Mutating a minibinder against a Weissella IrrE N-terminal-like domain protein

A phenylalanine on a helical stretch of the target marked this site. Beside it lay strands bearing both hydrophobic and charged side chains, and a loop rich in aromatic rings. The target was an IrrE N-terminal-like domain-containing protein from Weissella, and the binder was a helical protein of 87 residues. All structures and outcomes here were computed, and none was confirmed by experiment.

Target sequence: MNDELSELRDYLLNLARRHDIDVEDMLSTTGTHMYVRVFNKIFMNPNETKATYEFGLAHELAHAIYGDPNGEQYYPFSLLFRKTEEKVANKNAIRLISDFVYRDTPLECRNWEHFIDIFNLPSYFEGIVKEIIYD

Starting binder sequence: SYEFIRELRERSRGLPPEERRAFLEALDRVERDPEVARKLEVLFRLELAISEDALASGALSPEEVEERWVMFMRMLLNVIPSEARKQ

The two are predicted to dock like this:
């Protein structure tokens, strides 16, 4: 499990580098992950417990790479679907992860419950995870 | 002198004392760095517009808007030192 998540983390950090996105740990111990568009920079909170680090990073990368450049200029990490931009970021994060993790896994071998468990996602992600990983 | 920096100094009363002290020191550095100040002013104006619209429409309560300003200032606590190192 650590090996697979470690490979995913390296993949995501390399993706950030290819897009000239700076990824840096927060100086403050309070707060959450965030992407700040004006500076094209992601701040990660290594003490965040809501989801795994790799999901948080994919979520912020989704804002940076696939987000609307005319949208909000900074994005505190949220698993909630209240704002359209956060829902889209969560969908794109799942897609980014799925493209890498399942690159050699046939559809019939993919498991949405395992995906939710390994990334420590709330159960209300069921629909969006099924939509993406079985597409 | 920058009007948005004066506004942020006043809003910093909403931060815990240690964070406020660090934030005020960070703002002193921004005041001496026009490149960073310009970028931060863009962010400030956008956050102000969002806050004013949210209050006017009732989408957020005054307490929720204050929480957004606290989060904004905590974001700046990370951004300002990070951008200063690029000088």
């Amino acid at each position: 499990m650590n090996d697979e998540l470690s490979e995913l983390r390296d993949y995501l950090l390399n993706l950030a580098r290819r897009h000239d996105i700076d990824v840096e740990d927060m100086l403050s111990t309070t707060g959450t992950h965030m992407y700040v568009r004006v500076f094209n920079k992601i701040f990660m909170n290594p003490n965040e417990t809501k989801a795994t680090y790799e999901f948080g990073l994919a979520h912020e990368l989704a804002h940076a790479i696939y987000g609307d450049p005319n949208g909000e200029q900074y994005y505190p990490f949220s698993l909630l679907f209240r704002k359209t931009e956060e829902k889209v970021a969560n969908k794109n994060a799942i897609r980014l992860i799925s493209d890498f993790v399942y690159r050699d896994t046939p559809l019939e071998c993919r498991n949405w419950e395992h995906f939710i468990d390994i990334f420590n996602l709330p159960s209300y992600f069921e629909g969006i995870v099924k939509e993406i990983i079985y597409d | 002198s920058y009007e948005f920096i004066r506004e942020l100094r006043e809003r910093s009363r909403g931060l815990p004392p240690e964070e406020r002290r660090a934030f005020l020191e960070a703002l002193d550095r921004v005041e001496r760095d026009p490149e960073v100040a310009r970028k931060l002013e863009v962010l400030f104006r956008l956050e102000l517009a969002i806050s004013e619209d949210a209050l006017a429409s009732g989408a957020l309560s005054p307490e929720e808007v204050e929480e957004r300003w606290v989060m904004f200032m905590r974001m700046l606590l990370n951004v300002i030192p990070s951008e200063a190192r690029k000088q």

That phenylalanine was target Phe39. At the start, Lys39, Leu40 and Leu43 of binder helix 3 lay against it, as did Val79 and Glu83 of helix 4. Helix 4 also ran across the target's strands, where binder Ser82, Glu83 and Arg85 made polar contacts with target Glu24 or Lys41. Every mutation below was in the binder. Each design was built from and compared with the working design, the best one so far, which was initially the starting sequence.

Design 1. Leu40→Tyr + Met71→Asp came out far behind in the prediction and was dropped. Leu40 had rested on target Phe39, while Met71 in helix 4 only grazed target Pro76. The model could not place the variant reliably. A bulky ring at 40 or a helix-weakening aspartate at 71 could have been responsible.

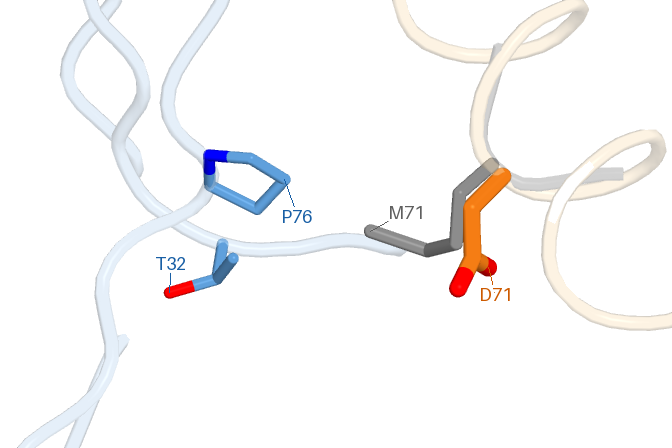
Met71→Asp near target Thr32 and Pro76, with the variant laid onto the earlier pose; in the close-ups the old side chain is gray, the new one orange and the target's residues blue. In every panel, a dashed line is a polar contact in that particular model; the text goes by what most predictions agree on, which may be fewer bonds.

Design 2. Leu46→Lys + Val79→Ile was more likely to bind, by the model, and became the working design. Leu46 in helix 3 had leaned on target Gln73, whereas lysine formed a salt bridge with target Glu72. In a shifted pose, the larger isoleucine kept target Phe43 and exchanged Phe39 for Met34. Charge pairing and fuller hydrophobic packing were both plausible gains, though neither was tested alone.

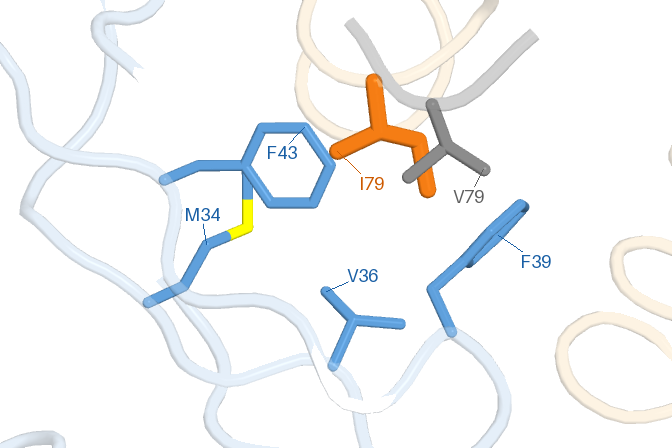
Val79→Ile beside target Met34, Val36, Phe39 and Phe43.

Design 3. Glu47→Arg + Ile50→Trp + Met75→Phe left the prediction about level, so the working design stayed. Phe75 in helix 4 kept methionine's contact with target Met34 and added target Val36, Tyr75 and Phe77. In helix 3, however, Trp50 lost isoleucine's contact with target Phe81, and Arg47 only brushed target Phe77. Binder Ile79 also left target Met34, so gains and losses may have cancelled.

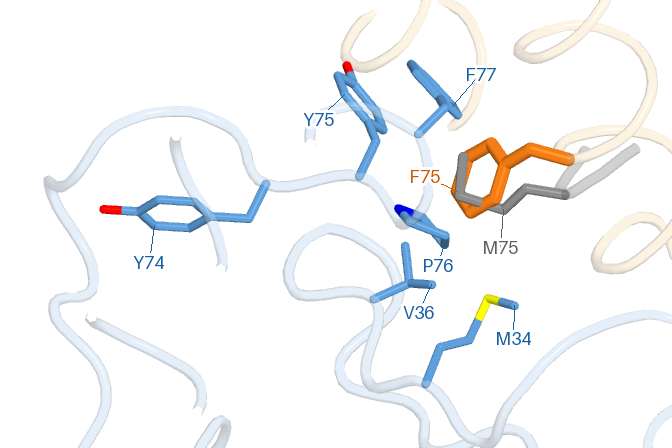
Met75→Phe among target Met34, Val36, Tyr74, Tyr75, Pro76 and Phe77.

Design 4. Phe72→Tyr + Arg74→Gln + Ile79→Ala fell behind in the prediction and was set aside. Of these helix 4 residues, only Ile79 had held steady contacts, with target Met34 and Phe43. No dependable pose emerged for the variant. Alanine would leave much of that hydrophobic patch uncovered, which made it the natural suspect.

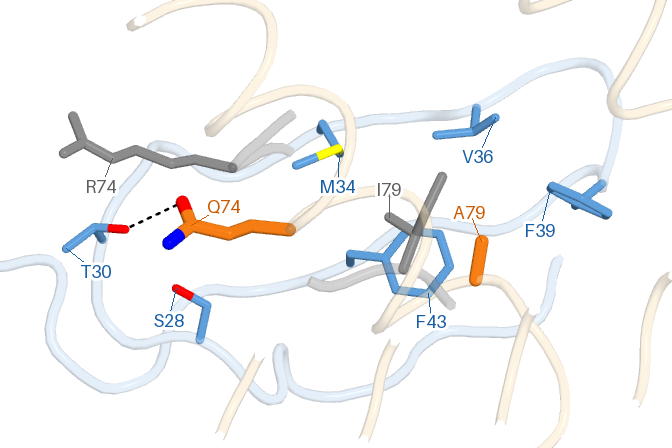
Ile79→Ala and Arg74→Gln with target Ser28, Thr30, Met34, Val36, Phe39 and Phe43.

Design 5. Ile50→Leu + Leu60→Gln was about as likely to bind as the working design, by the model, and was not adopted. The pose moved, position 50 lost target Phe81, and position 60, in a binder loop, lost target Leu79. These outlying hydrophobic contacts apparently counted for little at this stage.

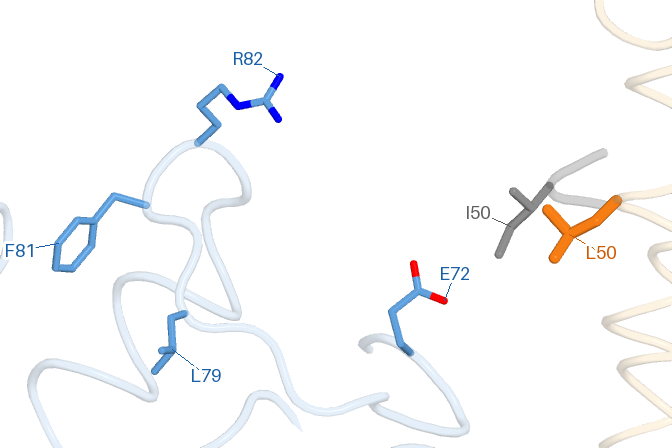
Ile50→Leu near target Glu72, Leu79, Phe81 and Arg82.

Design 6. With Leu40→Met + Arg68→Gly, the binder came out behind in the prediction, and the pair was discarded. Methionine still lay on target Phe39, and position 68 only skimmed the target's aromatic loop before and after. Binder Ile50, Ser51 and Leu60 gained target Phe77, while Ile79 lost target Met34. The contacts gave no clear explanation, although glycine may have loosened helix 4.

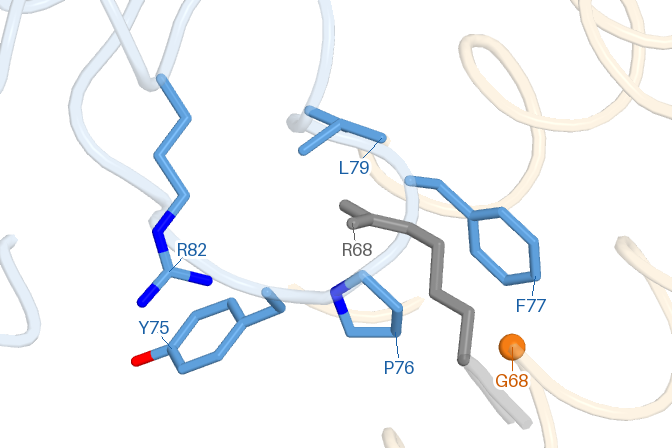
Arg68→Gly beside target Tyr75, Pro76, Phe77, Leu79 and Arg82.

Design 7. Arg74→Lys + Ile79→Met made binding less likely, by the model, and was not kept. Position 74 had no lasting contact either way. Met79 retained target Phe43 but traded Met34 for Val36 and Phe39, and in the altered pose binder Leu43 left target Gln73. Methionine still found hydrophobic partners, so any cost at 79 probably lay in its shape or flexibility.

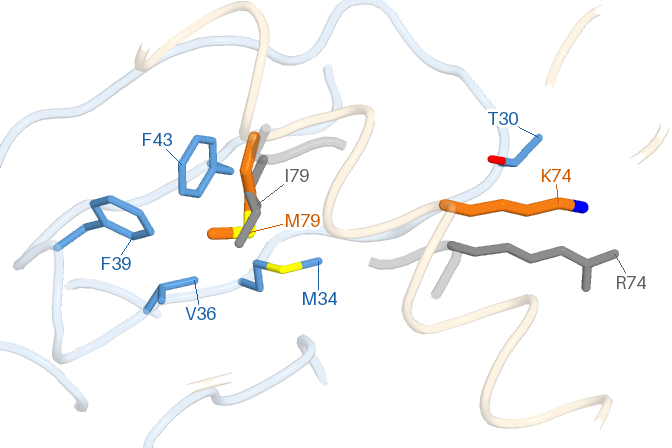
Ile79→Met and Arg74→Lys with target Thr30, Met34, Val36, Phe39 and Phe43.

Design 8. Leu43→Gln + Glu47→Arg + Ile50→Met trailed in the prediction and was rejected. Leu43 had covered target Val36, Val38 and Gln73, but the polar glutamine kept only Val38. As the pose changed, Arg47 settled along target Tyr75, Pro76 and Phe77, and Met50 moved from target Phe81 to Phe77. Binder Lys39 and Val42 both lost target Val38. New packing on the loop seemed a poor exchange for the hold on the valines.

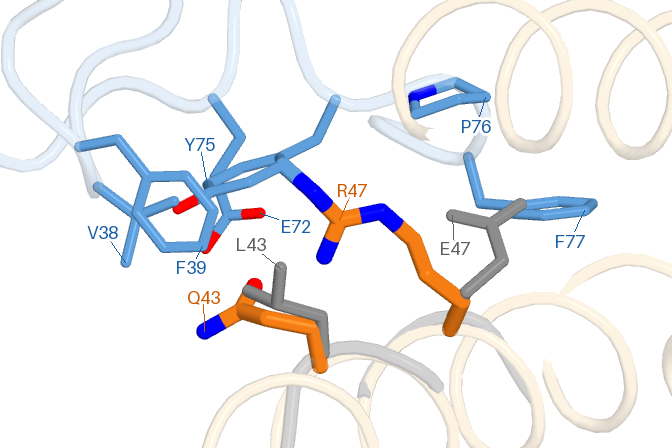
Leu43→Gln and Glu47→Arg with target Val38, Phe39, Glu72, Tyr75, Pro76 and Phe77, the old binder laid onto the new pose.

Design 9. Lys39→Met + Ile50→Val + Glu67→Val was far less likely to bind, by the model, and went no further. Lys39 had lain across target Val38 and Phe39, Ile50 had touched target Phe81, and Glu67 had no steady partner. The variant's placement was too uncertain to show a cause. Two new valines, which suit helices poorly, and the loss of two charges might have affected the binder itself.

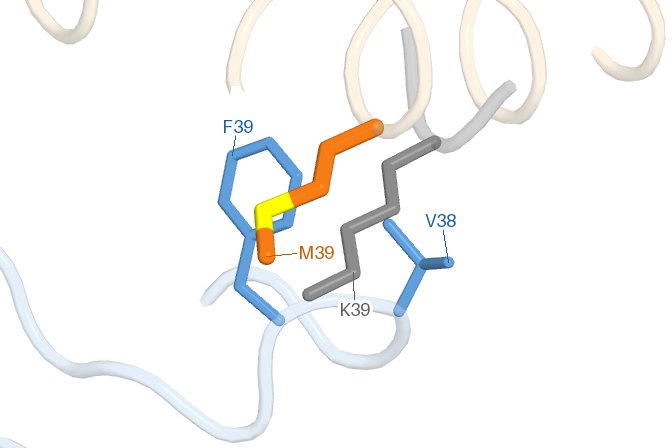
Lys39→Met beside target Val38 and Phe39.

Design 10. Met71→Arg + Pro81→Ala + Gln87→Arg came out ahead in the prediction and became the working design. Neither arginine made a steady contact, and position 71 gave up target Phe77. Ala81 reached target Leu27, which the proline had not held in the working design. The binder resettled, bringing its Leu43 onto target Phe39 and its Asn78 onto target Phe43. Removing a proline from helix 4 may have steadied the helix, but the arginines could also have contributed.

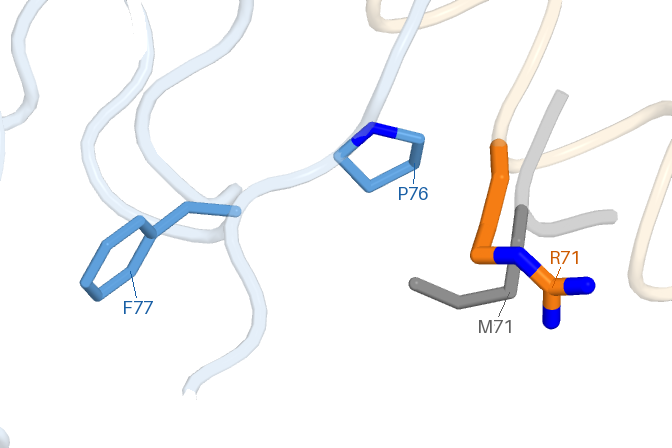
Met71→Arg near target Pro76 and Phe77.

Design 11. Leu40→Pro + Arg85→Lys lowered the modelled likelihood of binding and was dropped. Proline lost leucine's contact with target Phe39, and Lys85 lay on target Leu27 without arginine's salt bridge to target Glu24. The pose shifted, taking binder Leu43 off target Val36 and Val38 and putting binder Lys39 near the like charge of target Lys41. Either a distorted helix 3 or the missing salt bridge could have explained the decline.

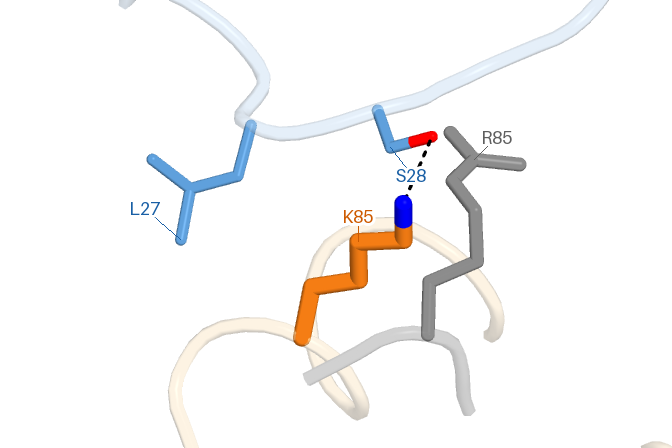
Arg85→Lys near target Leu27 and Ser28, the old binder laid onto the new pose.

Design 12. Met75→Phe + Asn78→Leu was more likely to bind, by the model, and took over as the working design. Phe75 kept target Met34 and replaced methionine's contact with target Tyr74 by contacts with Val36 and Phe77. Leu78 stayed on target Met26 and Phe43, giving up asparagine's hydrogen bonds to the backbone of target Leu27 and Ser28. In the new pose, binder Leu43 and Lys46 met target Tyr75. Hydrophobic cover seemed to suit this surface, though Phe75 had brought no net gain in different company in design 3.

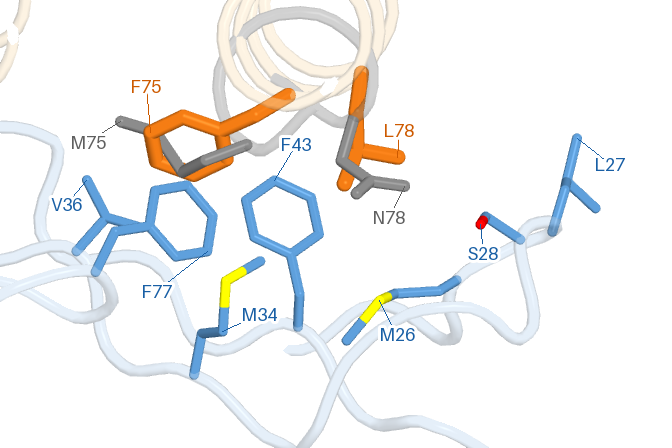
Asn78→Leu and Met75→Phe with target Met26, Leu27, Ser28, Met34, Val36, Phe43 and Phe77.

Design 13. Ile79→Trp + Ser82→Arg finished far behind in the prediction and was discarded. Ile79 had been packing against target Phe39 and Phe43, and the small Ser82 had hydrogen-bonded to target Glu24 and Lys41. The model found no convincing arrangement for the variant. Both replacements were much larger and probably crowded the strands, and arginine would also bring positive charge toward target Lys41.

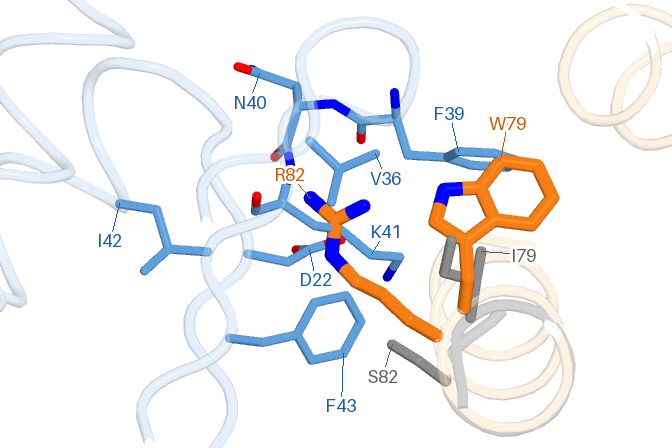
Ser82→Arg and Ile79→Trp with target Asp22, Val36, Phe39, Asn40, Lys41, Ile42 and Phe43, the variant laid onto the earlier pose.

Design 14. By the model, Ser82→His + Glu83→Gly was much less likely to bind, and the working design stood. Histidine spread over target Glu24, Met26, Leu27 and Phe43 and made hydrogen bonds involving backbone atoms, but did not reproduce serine's bonding to Glu24 and Lys41. Glycine lost glutamate's salt bridge with target Lys41 and its packing on target Phe39. Binder Val36 and Leu43 also left that ring. Broader contact at 82 apparently could not make up for these losses.

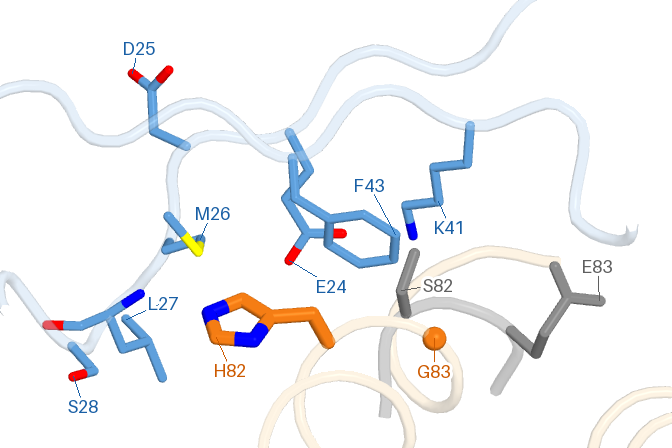
Ser82→His and Glu83→Gly with target Glu24, Asp25, Met26, Leu27, Ser28, Lys41 and Phe43.

Design 15. Lys39→Arg + Glu83→Arg came out behind in the prediction and was not carried forward. Arg39 preserved the packing on target Val38 and Phe39. Arg83 still touched Phe39 and removed glutamate's like-charge approach to target Asp22, but forfeited the salt bridge with target Lys41. Binder Val36 and Leu43 again slipped off target Phe39. As in design 14, the result suggested that an acid suited position 83.

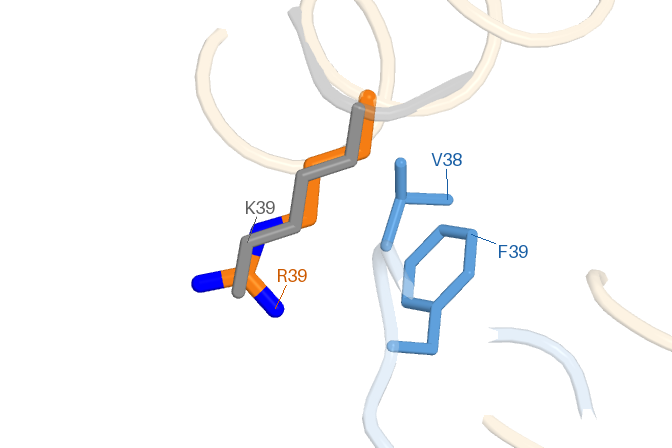
Lys39→Arg beside target Val38 and Phe39.

Design 16. Leu40→Val + Leu43→Phe + Arg71→Lys landed far behind in the prediction and was rejected. Phe43 of the binder kept leucine's partners, target Val36, Val38, Phe39 and Tyr75. The shorter Val40 no longer reached target Phe39, which binder Val36 also lost. Lys71 only grazed target Phe77, where arginine had by now been packing. Thinner cover on both rings may have mattered, although the contacts did not fully explain so large a drop.

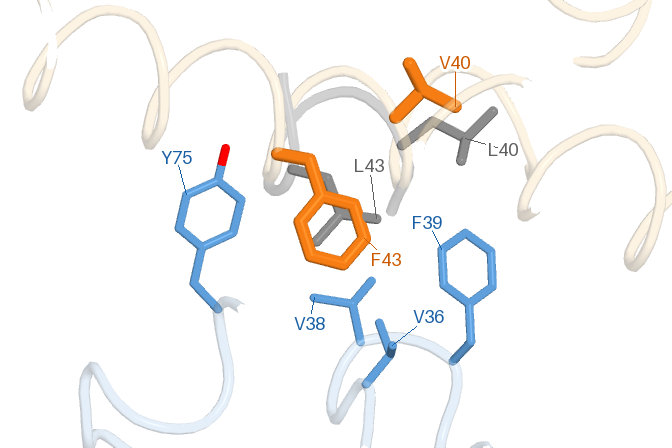
Leu43→Phe and Leu40→Val with target Val36, Val38, Phe39 and Tyr75.

Design 17. Leu60→Glu + Leu78→Gln proved less likely to bind, by the model, and was set aside. Gln78 hydrogen-bonded to target Glu24 and the backbone of Asp25 and Leu27, keeping target Phe43 but losing Met26. Glu60 let go of target Leu79, and binder Glu47, Arg68 and Phe75 lost contacts with the same loop. Polar bonds at 78 again seemed no substitute for leucine's packing, but the looser hold on the loop could also have been responsible.

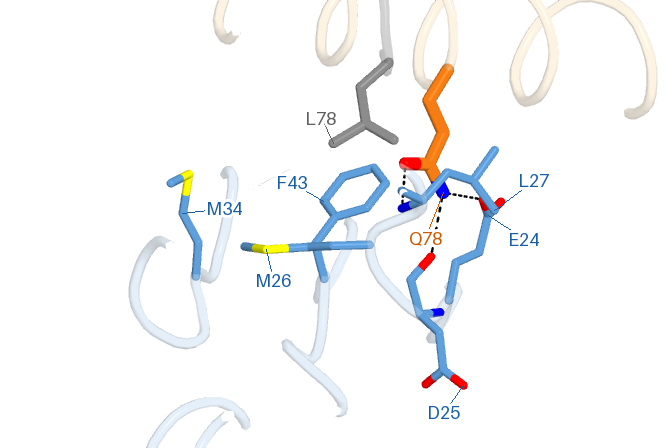
Leu78→Gln among target Glu24, Asp25, Met26, Leu27, Met34 and Phe43.

Design 18. Leu40→Lys + Leu78→Ile fell far behind in the prediction and was dropped. The leucines had covered target Phe39 and target Met26 and Phe43, respectively, and the variant could not be docked with any certainty. Lysine introduced charge at a hydrophobic contact, while isoleucine branches closer to the backbone than leucine and may have fitted less well.

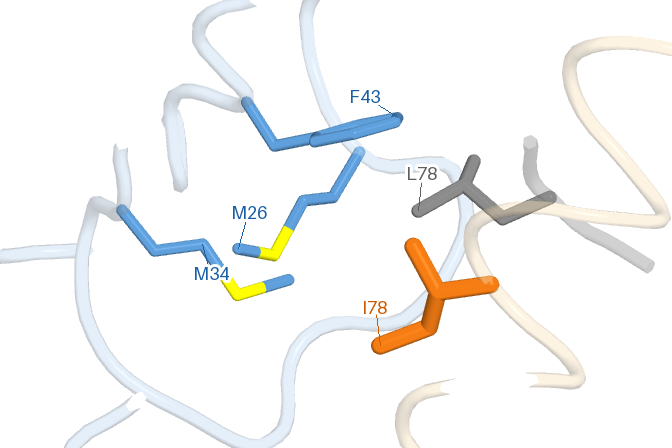
Leu78→Ile beside target Met26, Met34 and Phe43.

Design 19. Lys39→Ala + Phe75→Val + Ser82→Lys was far less likely to bind, by the model, and was not kept. No trustworthy pose was obtained. Alanine and valine would shrink the side chains covering target Val38 and Phe39 and target Met34, Val36 and Phe77. Lysine would replace serine's hydrogen bonds with a long, positive side chain beside target Lys41. Any of these could have contributed.

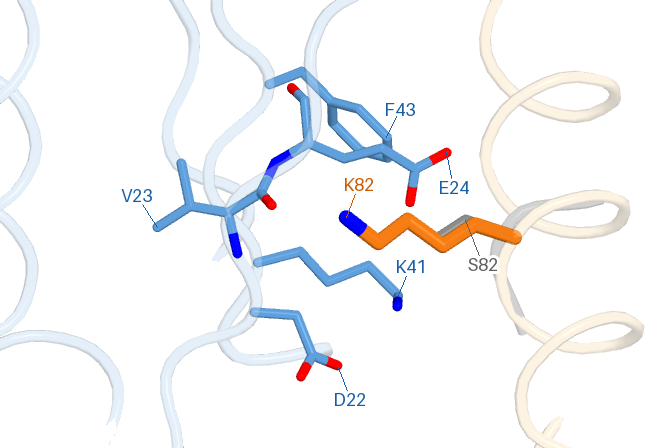
Ser82→Lys with target Asp22, Val23, Glu24, Lys41 and Phe43, the variant laid onto the earlier pose.

The best overall was design 12, which came out far ahead of the start in the prediction and had a confidently modelled interface. It carried Leu46→Lys + Met71→Arg + Met75→Phe + Asn78→Leu + Val79→Ile + Pro81→Ala + Gln87→Arg.

Final binder sequence: SYEFIRELRERSRGLPPEERRAFLEALDRVERDPEVARKLEVLFRKELAISEDALASGALSPEEVEERWVRFMRFLLLIIASEARKR

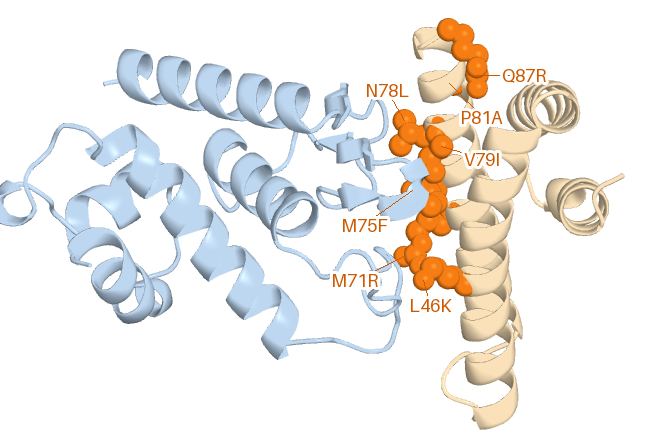
The whole final complex, with the target pale blue, the binder pale orange and the side chains that differ from the start shown as orange spheres.

Mutations always came in groups, so the preferences at single positions remained inferences. The predictions favored hydrophobic cover of target Val38 and Phe39, supplied by binder Leu40 and Leu43 and the long stem of Lys39. Across target Met26, Met34, Val36 and Phe43, they favored an aromatic ring at binder position 75, leucine at 78 and isoleucine at 79. At the charged edge they favored a small hydrogen-bonding serine at 82, glutamate at 83 for target Lys41, and arginine at 85 for target Glu24. Lysine at 46 and arginine at 71 ended up against the aromatic loop, on target Tyr75 and Phe77.

The predictions weighed against designs that replaced Leu40 or Leu43, made 78 polar or branched near the backbone, or shrank or enlarged Ile79. They also disfavored designs with bulk at 82, no acid at 83, or a new proline or glycine in the contacting helices. Extra contacts with the target's loop did not rescue designs that lost part of their hold on its hydrophobic helix and strands.